Scientist: Which surface does this antibody Fv cover on its target, a Streptomyces anti-sigma factor antagonist?

The target is: MTDSISVAKVTVELDVSTAGAMRKMLVDLVKQGRFFLVVDLTGVDHVDSTGVGVFIGVLKRIRAHDGALALVLTSDGVLRYFRWAGLTKVFPIFGTVDTAVEFLGREVPNAHA

The starting Fv, numbered sequentially along each chain, is: VH: EVQLVQSGAEVKKPGSSVKVSCKASGGTSGFQSISWVRQAPGQGLEWMGGILPVVGFTEYAQKFQGRVTITADESTSTAYMELSSLRSEDTAVYYCARIDWATEIGFDSWGQGTLVTVSS VL: NFMLTQPHSVSESPGKTVTISCTRSSGSIEEYGAYWYQQRPGSAPTTVIYRNKNRFSGVPDRFSGSIDSSSNSASLTISGLKTEDEADYYCQSYDFDTQIWVFGGGTKLTVL

The two are predicted to dock like this:
């Protein structure tokens, strides 16, 4: 079950590498057939619209393959931004990687077969 | 710079449906919402609902839940609002408005409005 | 759900200052944000103030927004009133917990 789920940890950078490197890492996982992704943002204190744009782009690609994406984040500032933009209704958000993995385990086809 | 151009005025009979379009041109991005706001003659502005087209997320005001359907076609940069079971009190000007979530401006562009008249 | 309450009308002479209030019934208006729109007769609304006190592009600096946290209200202040300021003014606020936008009832400004 969990071998169908990939976990990608993101660290905060203030330059192009936060958006560009993150997009490349996530898109590469999807290109390799990893359609159930947990993005660990627990090390992230700030997210702007550029970072959100990356997550939306990855989500669209994953949805085209009937996959699922979950975010892990704990920063109050980042959570407030996600609520502001309505992203809490777009992305499943969890406080720990373990709970995100459990959630995605229910979404993986044949998970309960 | 985004411009919102809406479809033309409509005259409808009670019980029918109307579908108003809102085409965005110019600087559209993937992280924008389109909202629909109506204004009955001599009355105030009333938010009906909105859509985030990039992921298809919609939200509706409680008053319109069940009668309004908001959709979008990303290939044509066009949003649609369909209101069903029309009554005379639905006679109003219907506006679309854009929200760019990359900013905190809220409704930063408005369509010209579409008059929908419901009469027997 | 919340409501936004505005006076139905205000009037003032050219060159003077007017303030239009907007009270949010629940939740901090400062935190959720206050927005102001101008609508002239027969026209679409235009954005004046966003996020409490920021002027939209092209809006004259005689328009200003403010918050009174103790009364949970926002205000639009227009100084140096001109006859062209005669319009309807709507406050608006957003509930980022439910993604619902709510307009106030609107205020007709008459410049006498």
């Amino acid at each position: 079950m969990t071998d169908s789920i990939s976990v990608a940890k993101v660290t905060v950078e203030l330059d192009v590498s936060t958006a560009g490197a993150m997009r490349k890492m996530l898109v590469d996982l999807v290109k390799q057939g990893r359609f159930f992704l947990v993005v660990d943002l627990t090390g992230v204190d700030h997210v702007d619209s550029t970072g959100v744009g990356v997550f939306i782009g990855v989500l669209k690609r994953i949805r085209a393959h009937d996959g699922a994406l979950a975010l892990v984040l704990t920063s109050d500032g980042v959570l407030r931004y996600f609520r502001w933009a309505g992203l809490t209704k777009v992305f499943p958000i969890f406080g720990t990687v373990d709970t995100a993995v459990e959630f995605l385990g229910r979404e993986v086809p044949n998970a309960h077969a | 710079e985004v411009q919102l151009v809406q479809s033309g005025a409509e005259v409808k009979k009670p019980g029918s449906s109307v579908k108003v379009s809102c085409k965005a041109s110019g600087g559209t991005s993937g992280f924008q919402s389109i909202s629909w706001v109506r204004q009955a003659p001599g009355q105030g502005l009333e938010w009906m609902g909105g859509i985030l087209p990039v992921v298809g997320f919609t939200e509706y005001a409680q008053k319109f839940q069940g009668r309004v359907t908001i959709t979008a076609d990303e290939s044509t940069s066009t949003a649609y609002m369909e209101l069903s079971s029309l009554r005379s009190e639905d006679t109003a000007v219907y506006y679309c408005a854009r929200i760019d979530w990359a900013t905190e401006i809220g409704f930063d562009s408005w369509g010209q409005g579409t008059l929908v008249t419901v009469s027997s | 759900n919340f409501m936004l309450t505005q006076p139905h009308s205000v009037s003032e002479s050219p060159g003077k200052t007017v303030t239009i209030s907007c009270t949010r019934s629940s939740g901090s208006i400062e935190e959720y944000g206050a927005y102001w729109y101008q609508q002239r007769p027969g026209s679409a609304p235009t954005t004046v103030i966003y996020r409490n006190k920021n002027r939209f592009s092209g809006v004259p600096d005689r328009f200003s927004g403010s918050i009174d946290s103790s009364s949970n209200s926002a205000s639009l202040t227009i100084s140096g009133l001109k006859t062209e300021d005669e319009a309807d003014y709507y406050c608006q606020s957003y509930d980022f917990d439910t993604q619902i936008w709510v307009f106030g009832g609107g205020t007709k400004l008459t410049v006498l």

Colleague: It covers a mostly helical patch, with target V52, I56, W84 and A85 offering nonpolar surface alongside the basic K60, R83 and K89. Every structure and outcome here is computed, and none is measured.

Scientist: Taking the start as our template, should heavy-chain W101→I bind worse?

Colleague: No, it is predicted to bind about the same, so the template stays. In CDR-H3, tryptophan lies against target W84 and A85, while the smaller isoleucine reaches only A85. Other binder residues close around target W84, which may compensate.

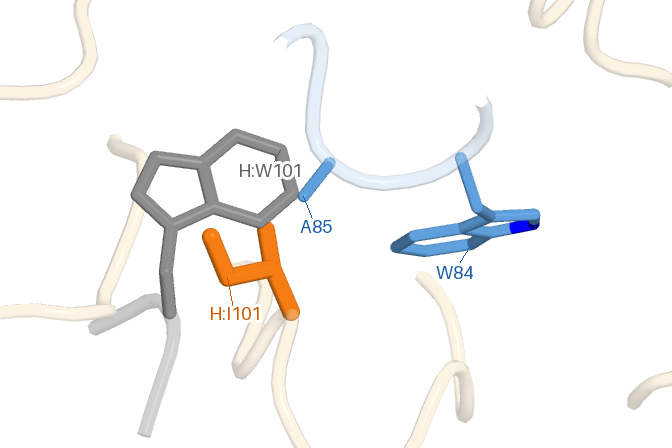
Heavy-chain W101→I beside target W84 and A85, with the old side chain gray, the new one orange and target residues blue. Each close-up shows one of several predicted models, with close polar atoms joined by dashes; a bond that most other predictions lack is treated as absent in the text.

Scientist: Does heavy-chain F57→L with A102→D outperform the template?

Colleague: Yes, it is predicted to, and it becomes the template. In CDR-H2, leucine keeps phenylalanine's contact with target K89 and adds G86. In CDR-H3, alanine only grazes target S49, whereas aspartate hydrogen-bonds to its backbone and side chain, and to target Y81. A carboxylate suits those donors, though either replacement could supply the gain.

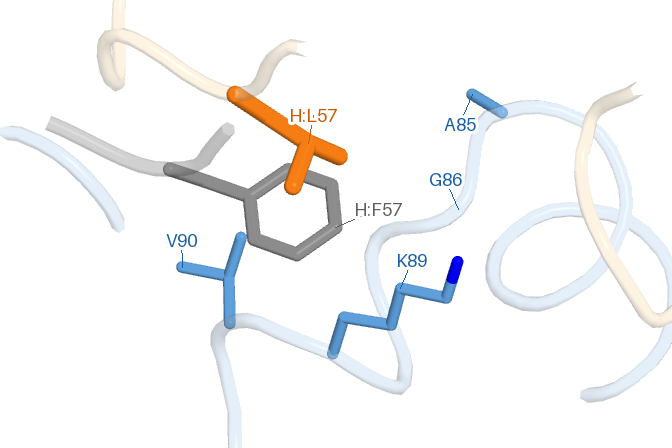
Heavy-chain F57→L near target G86 and K89.

Scientist: Weaker or stronger with heavy-chain V54→P and L57→I?

Colleague: Neither, by prediction, so we keep the template. Proline preserves valine's contact with target I56 and its backbone hydrogen bond to K60. Isoleucine leaves target G86 and K89 and merely brushes V90, suggesting some latitude in CDR-H2 packing.

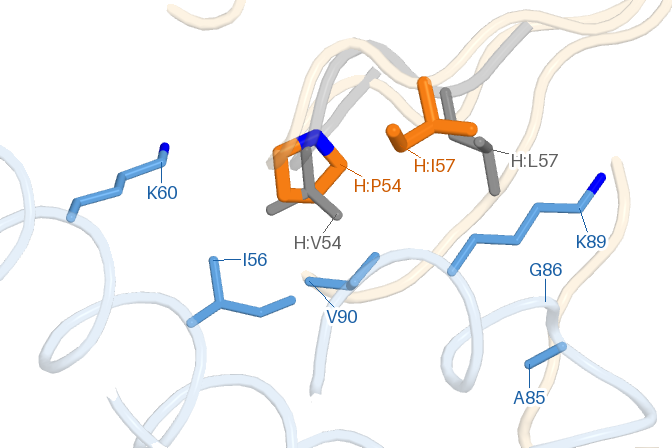
Heavy-chain V54→P and L57→I near target I56, K60 and K89.

Scientist: Should light-chain F96→Y with Q99→Y bind worse than the template?

Colleague: Yes, predicted binding is far worse. In CDR-L3, position 96 keeps target R83 but loses W84. Tyrosine 99 gives up glutamine's hydrogen bonds to target K89 and the R83 backbone, bonding to T88 instead. The original network may fit better, but the two effects cannot be separated.

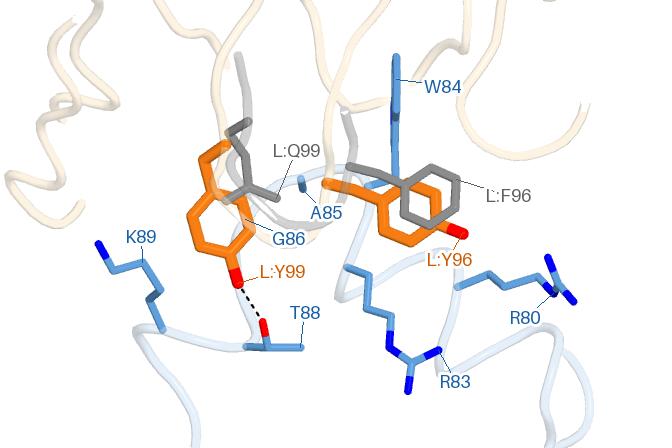
Light-chain F96→Y and Q99→Y near target R83, W84, T88 and K89.

Scientist: Does heavy-chain L52→G outperform the template?

Colleague: No, they are expected to perform alike, and leucine stays. This CDR-H2 residue skims target A85 and L87, while glycine makes no lasting contact. The pose shifts, with heavy-chain F31 leaving target S49 and V52 and heavy-chain W101 gaining a backbone hydrogen bond to target W84, so losses and gains may cancel.

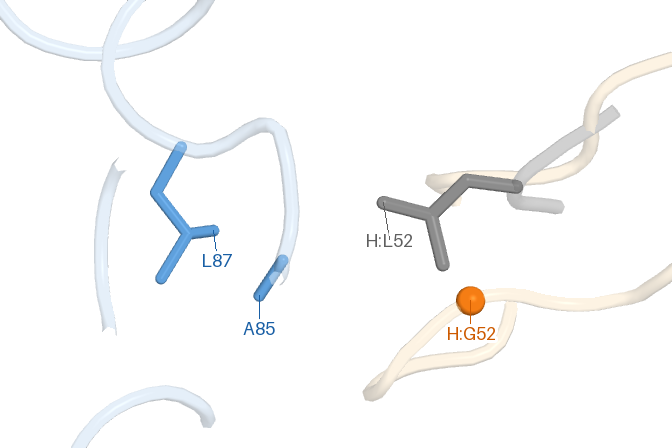
Heavy-chain L52→G near target A85 and L87.

Scientist: Weaker or stronger with light-chain F96→L and Q99→K?

Colleague: Far weaker, by prediction. The design has no reliable placement, so its contacts are unknown. Removing an aromatic ring from target R83 and W84 may hurt, as may exchanging a hydrogen-bonding glutamine for a positive charge near target K89.

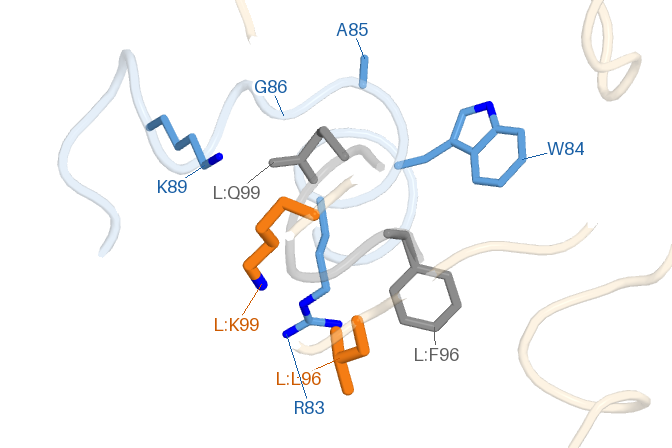
Light-chain F96→L and Q99→K, laid onto the earlier design's pose, near target R83, W84 and K89.

Scientist: In deciding what to keep, should we expect heavy-chain W101→F to bind worse?

Colleague: No, it is predicted to bind better and becomes the template. Phenylalanine retains target W84 and A85 and adds a backbone hydrogen bond to W84. Light-chain D97 gains a salt bridge to target R83, and light-chain W101 replaces light-chain F96 against target W84. The smaller ring may let the neighboring loops settle.

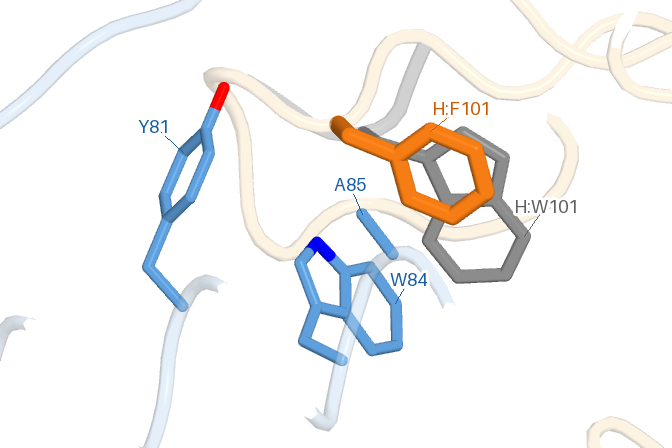
Heavy-chain W101→F near target Y81, W84 and A85.

Scientist: Does light-chain Y35→R with D97→I outperform this template?

Colleague: No, it is predicted to underperform greatly, with no trustworthy pose to inspect. Isoleucine cannot form aspartate's salt bridge to target R83. In CDR-L1, tyrosine only grazes target W84, and arginine brings positive charge toward an already basic helix. Either could contribute.

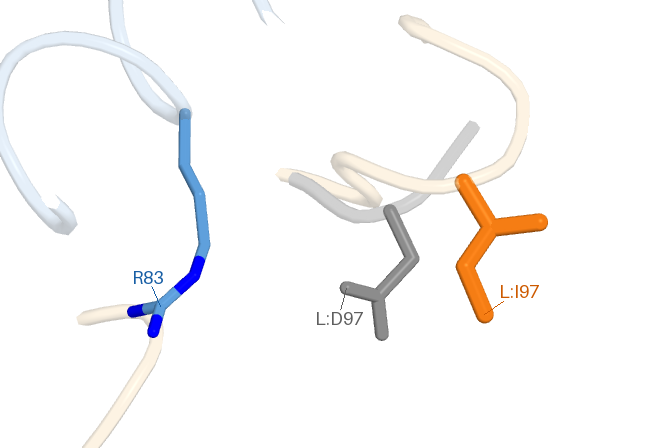
Light-chain D97→I near target R83.

Scientist: Weaker or stronger with heavy-chain E59→N?

Colleague: Neither, as modelled, so glutamate stays. Its salt bridge from CDR-H2 to target K89 becomes a hydrogen bond, and light-chain F96 regains target W84. A neutral polar partner seems sufficient here.

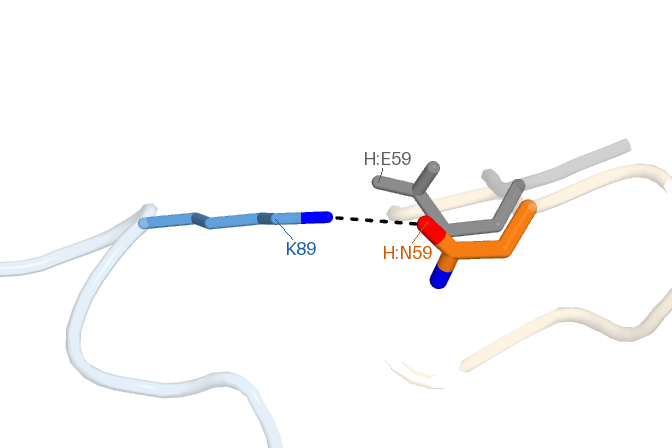
Heavy-chain E59→N near target K89.

Scientist: Should heavy-chain F31→I with F101→I bind worse?

Colleague: No, predicted binding improves, and both enter the template. In CDR-H1, position 31 keeps target S49 and V52 but releases I56, Y81, A85 and L87. Position 101 leaves target W84 for S49 and Y81, keeping A85. Heavy-chain E104 now meets target W84 and forms a salt bridge with R80. Since isoleucine 101 is neutral in the starting design, its value may depend on its neighbors.

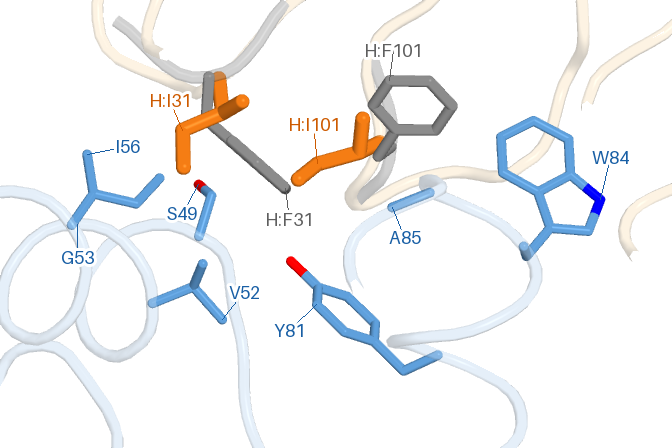
Heavy-chain F31→I and F101→I near target S49, V52, Y81 and W84.

Scientist: Does heavy-chain I101→L with E104→G outperform the template?

Colleague: No, it is expected to underperform. Leucine trades target S49 and Y81 for W84. Glycine, also in CDR-H3, loses the salt bridge to target R80 and most contact with W84. Both losses are plausible causes.

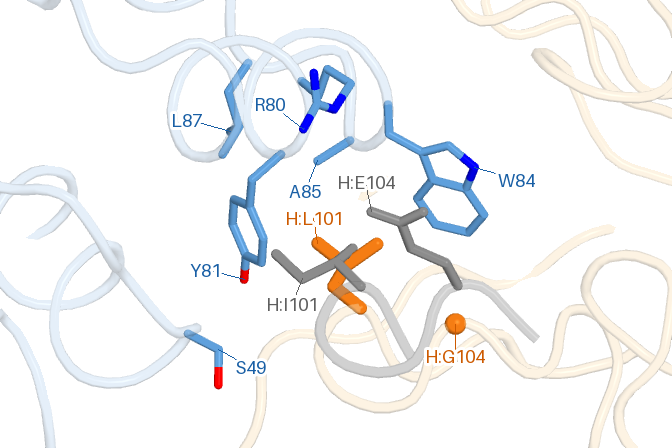
Heavy-chain I101→L and E104→G near target R80, Y81 and W84.

Scientist: Weaker or stronger with heavy-chain V54→E and D102→H?

Colleague: Far weaker, as computed. Glutamate keeps valine's contacts but puts a charge against nonpolar target I56. Histidine still hydrogen-bonds to target Y81 but loses aspartate's bonds to S49. Heavy-chain I31 and I101 also lose target S49, so the bulkier ring may disturb that cluster, though its effect is not isolated.

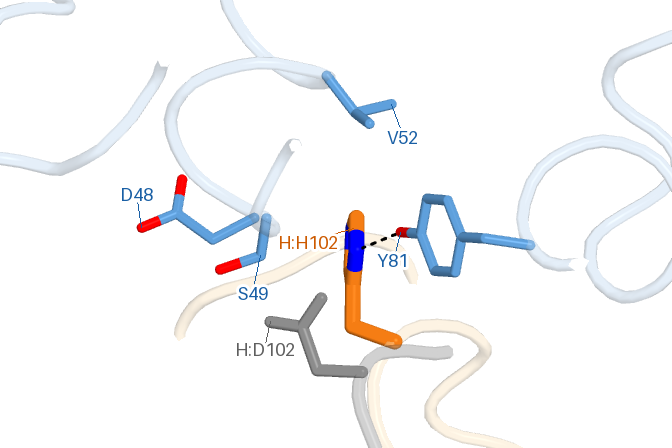
Heavy-chain D102→H near target S49, V52 and Y81.

Scientist: Should heavy-chain E59→S with I101→L bind worse?

Colleague: Yes, it is predicted to fall below the template. Serine appears too short to reach glutamate's partner, target K89, and leucine again trades target S49 and Y81 for W84. Side-chain branching may matter, but leucine's share is uncertain in both pairings.

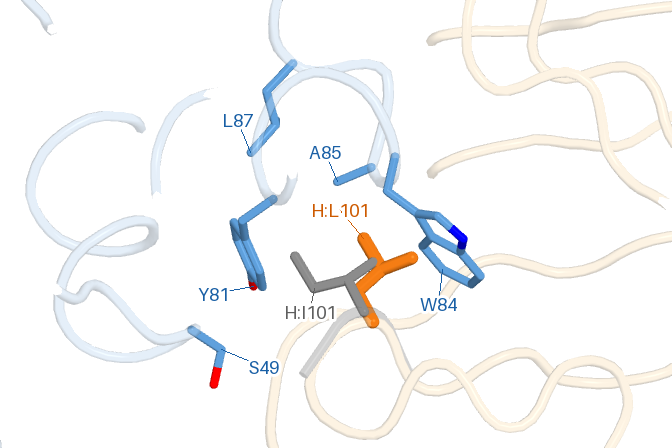
Heavy-chain I101→L near target S49, Y81 and W84.

Scientist: Does heavy-chain E59→D with E104→T outperform the template?

Colleague: No, its predicted binding is far worse. Aspartate preserves the salt bridge to target K89, while threonine rests against target W84 and A85 without bridging to R80. That lost charge pair is a likely contributor, but the contacts do not explain why the drop exceeds that of the design with glycine there.

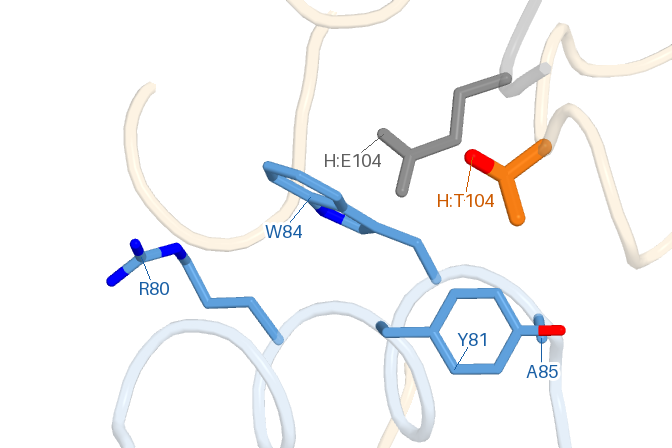
Heavy-chain E104→T near target R80, W84 and A85.

Scientist: Weaker or stronger with heavy-chain I31→T?

Colleague: Weaker, by prediction. Isoleucine sits against target S49 and V52, whereas threonine scarcely reaches S49. Heavy-chain I101 also exchanges target S49 for W84. A smaller, more polar side chain probably covers this patch less well.

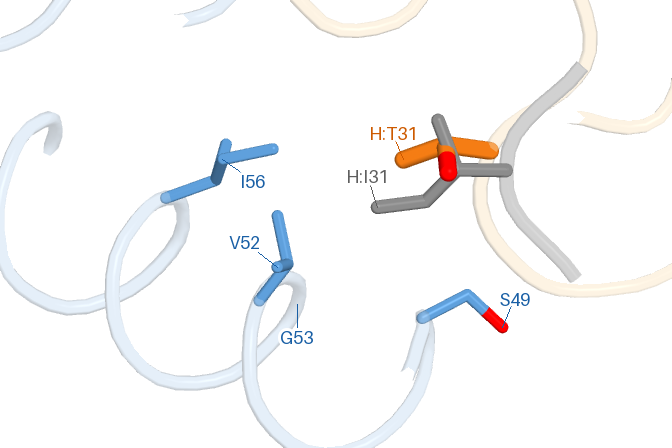
Heavy-chain I31→T near target S49 and V52.

Scientist: Should heavy-chain V54→N bind worse than the template?

Colleague: Yes, modelled binding is worse. The backbone hydrogen bond to target K60 survives, but contact with I56 disappears. Polar asparagine seems a poorer partner for that hydrocarbon surface than valine or proline.

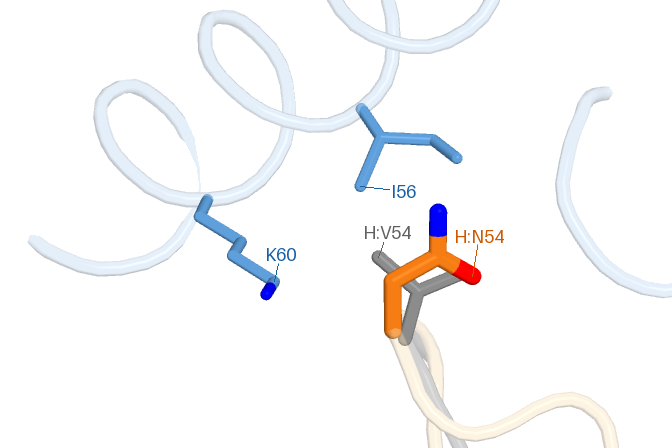
Heavy-chain V54→N near target I56 and K60.

Scientist: Does light-chain E31→D outperform the template?

Colleague: No, they are predicted to perform alike, so the template stands. Either acid in this CDR-L1 position only brushes target R80, which may be why shortening it matters little.

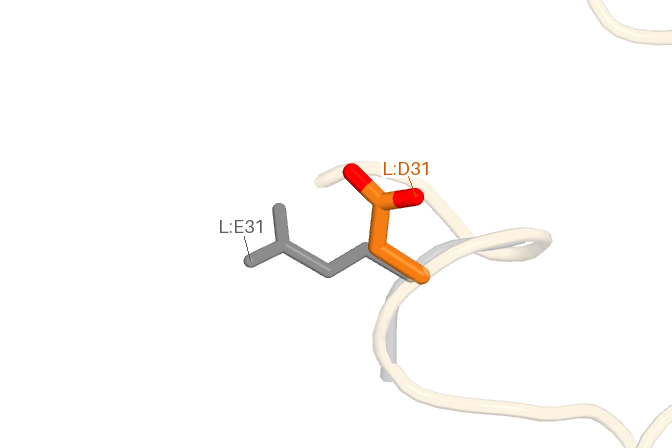
Light-chain E31→D, with no target residue close enough to draw.

Scientist: Which design is best overall?

Colleague: The one carrying heavy-chain F31→I, F57→L, W101→I and A102→D, with the light chain unchanged. It is predicted to bind far better than the start, with a confidently modelled interface.

Its sequence is: VH: EVQLVQSGAEVKKPGSSVKVSCKASGGTSGIQSISWVRQAPGQGLEWMGGILPVVGLTEYAQKFQGRVTITADESTSTAYMELSSLRSEDTAVYYCARIDIDTEIGFDSWGQGTLVTVSS VL: NFMLTQPHSVSESPGKTVTISCTRSSGSIEEYGAYWYQQRPGSAPTTVIYRNKNRFSGVPDRFSGSIDSSSNSASLTISGLKTEDEADYYCQSYDFDTQIWVFGGGTKLTVL

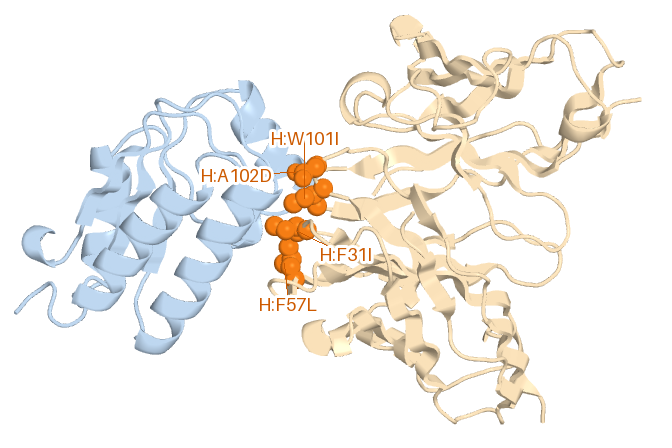
The final complex, with the target pale blue, the binder pale orange and side chains differing from the start as orange spheres.

Scientist: What does this target want from a binder?

Colleague: The predictions favor medium-sized nonpolar side chains on the heavy chain: I31 against target V52, V54 against target I56, L57 beside target G86, and I101 against target Y81 and A85. Around them, they favor heavy-chain D102 bonding to target S49 and Y81, heavy-chain E104 pairing with target R80, and an acid or amide at heavy-chain 59 that reaches target K89. Light-chain Y94, F96, D97 and Q99 supply aromatic packing, charge pairing and hydrogen bonds around target R83 and W84.

They disfavor small polar residues at heavy-chain 31 and 54. With less certainty, because those replacements come in pairs, they also argue against removing the CDR-H3 acids, disturbing the CDR-L3 network or adding positive charge near this basic surface.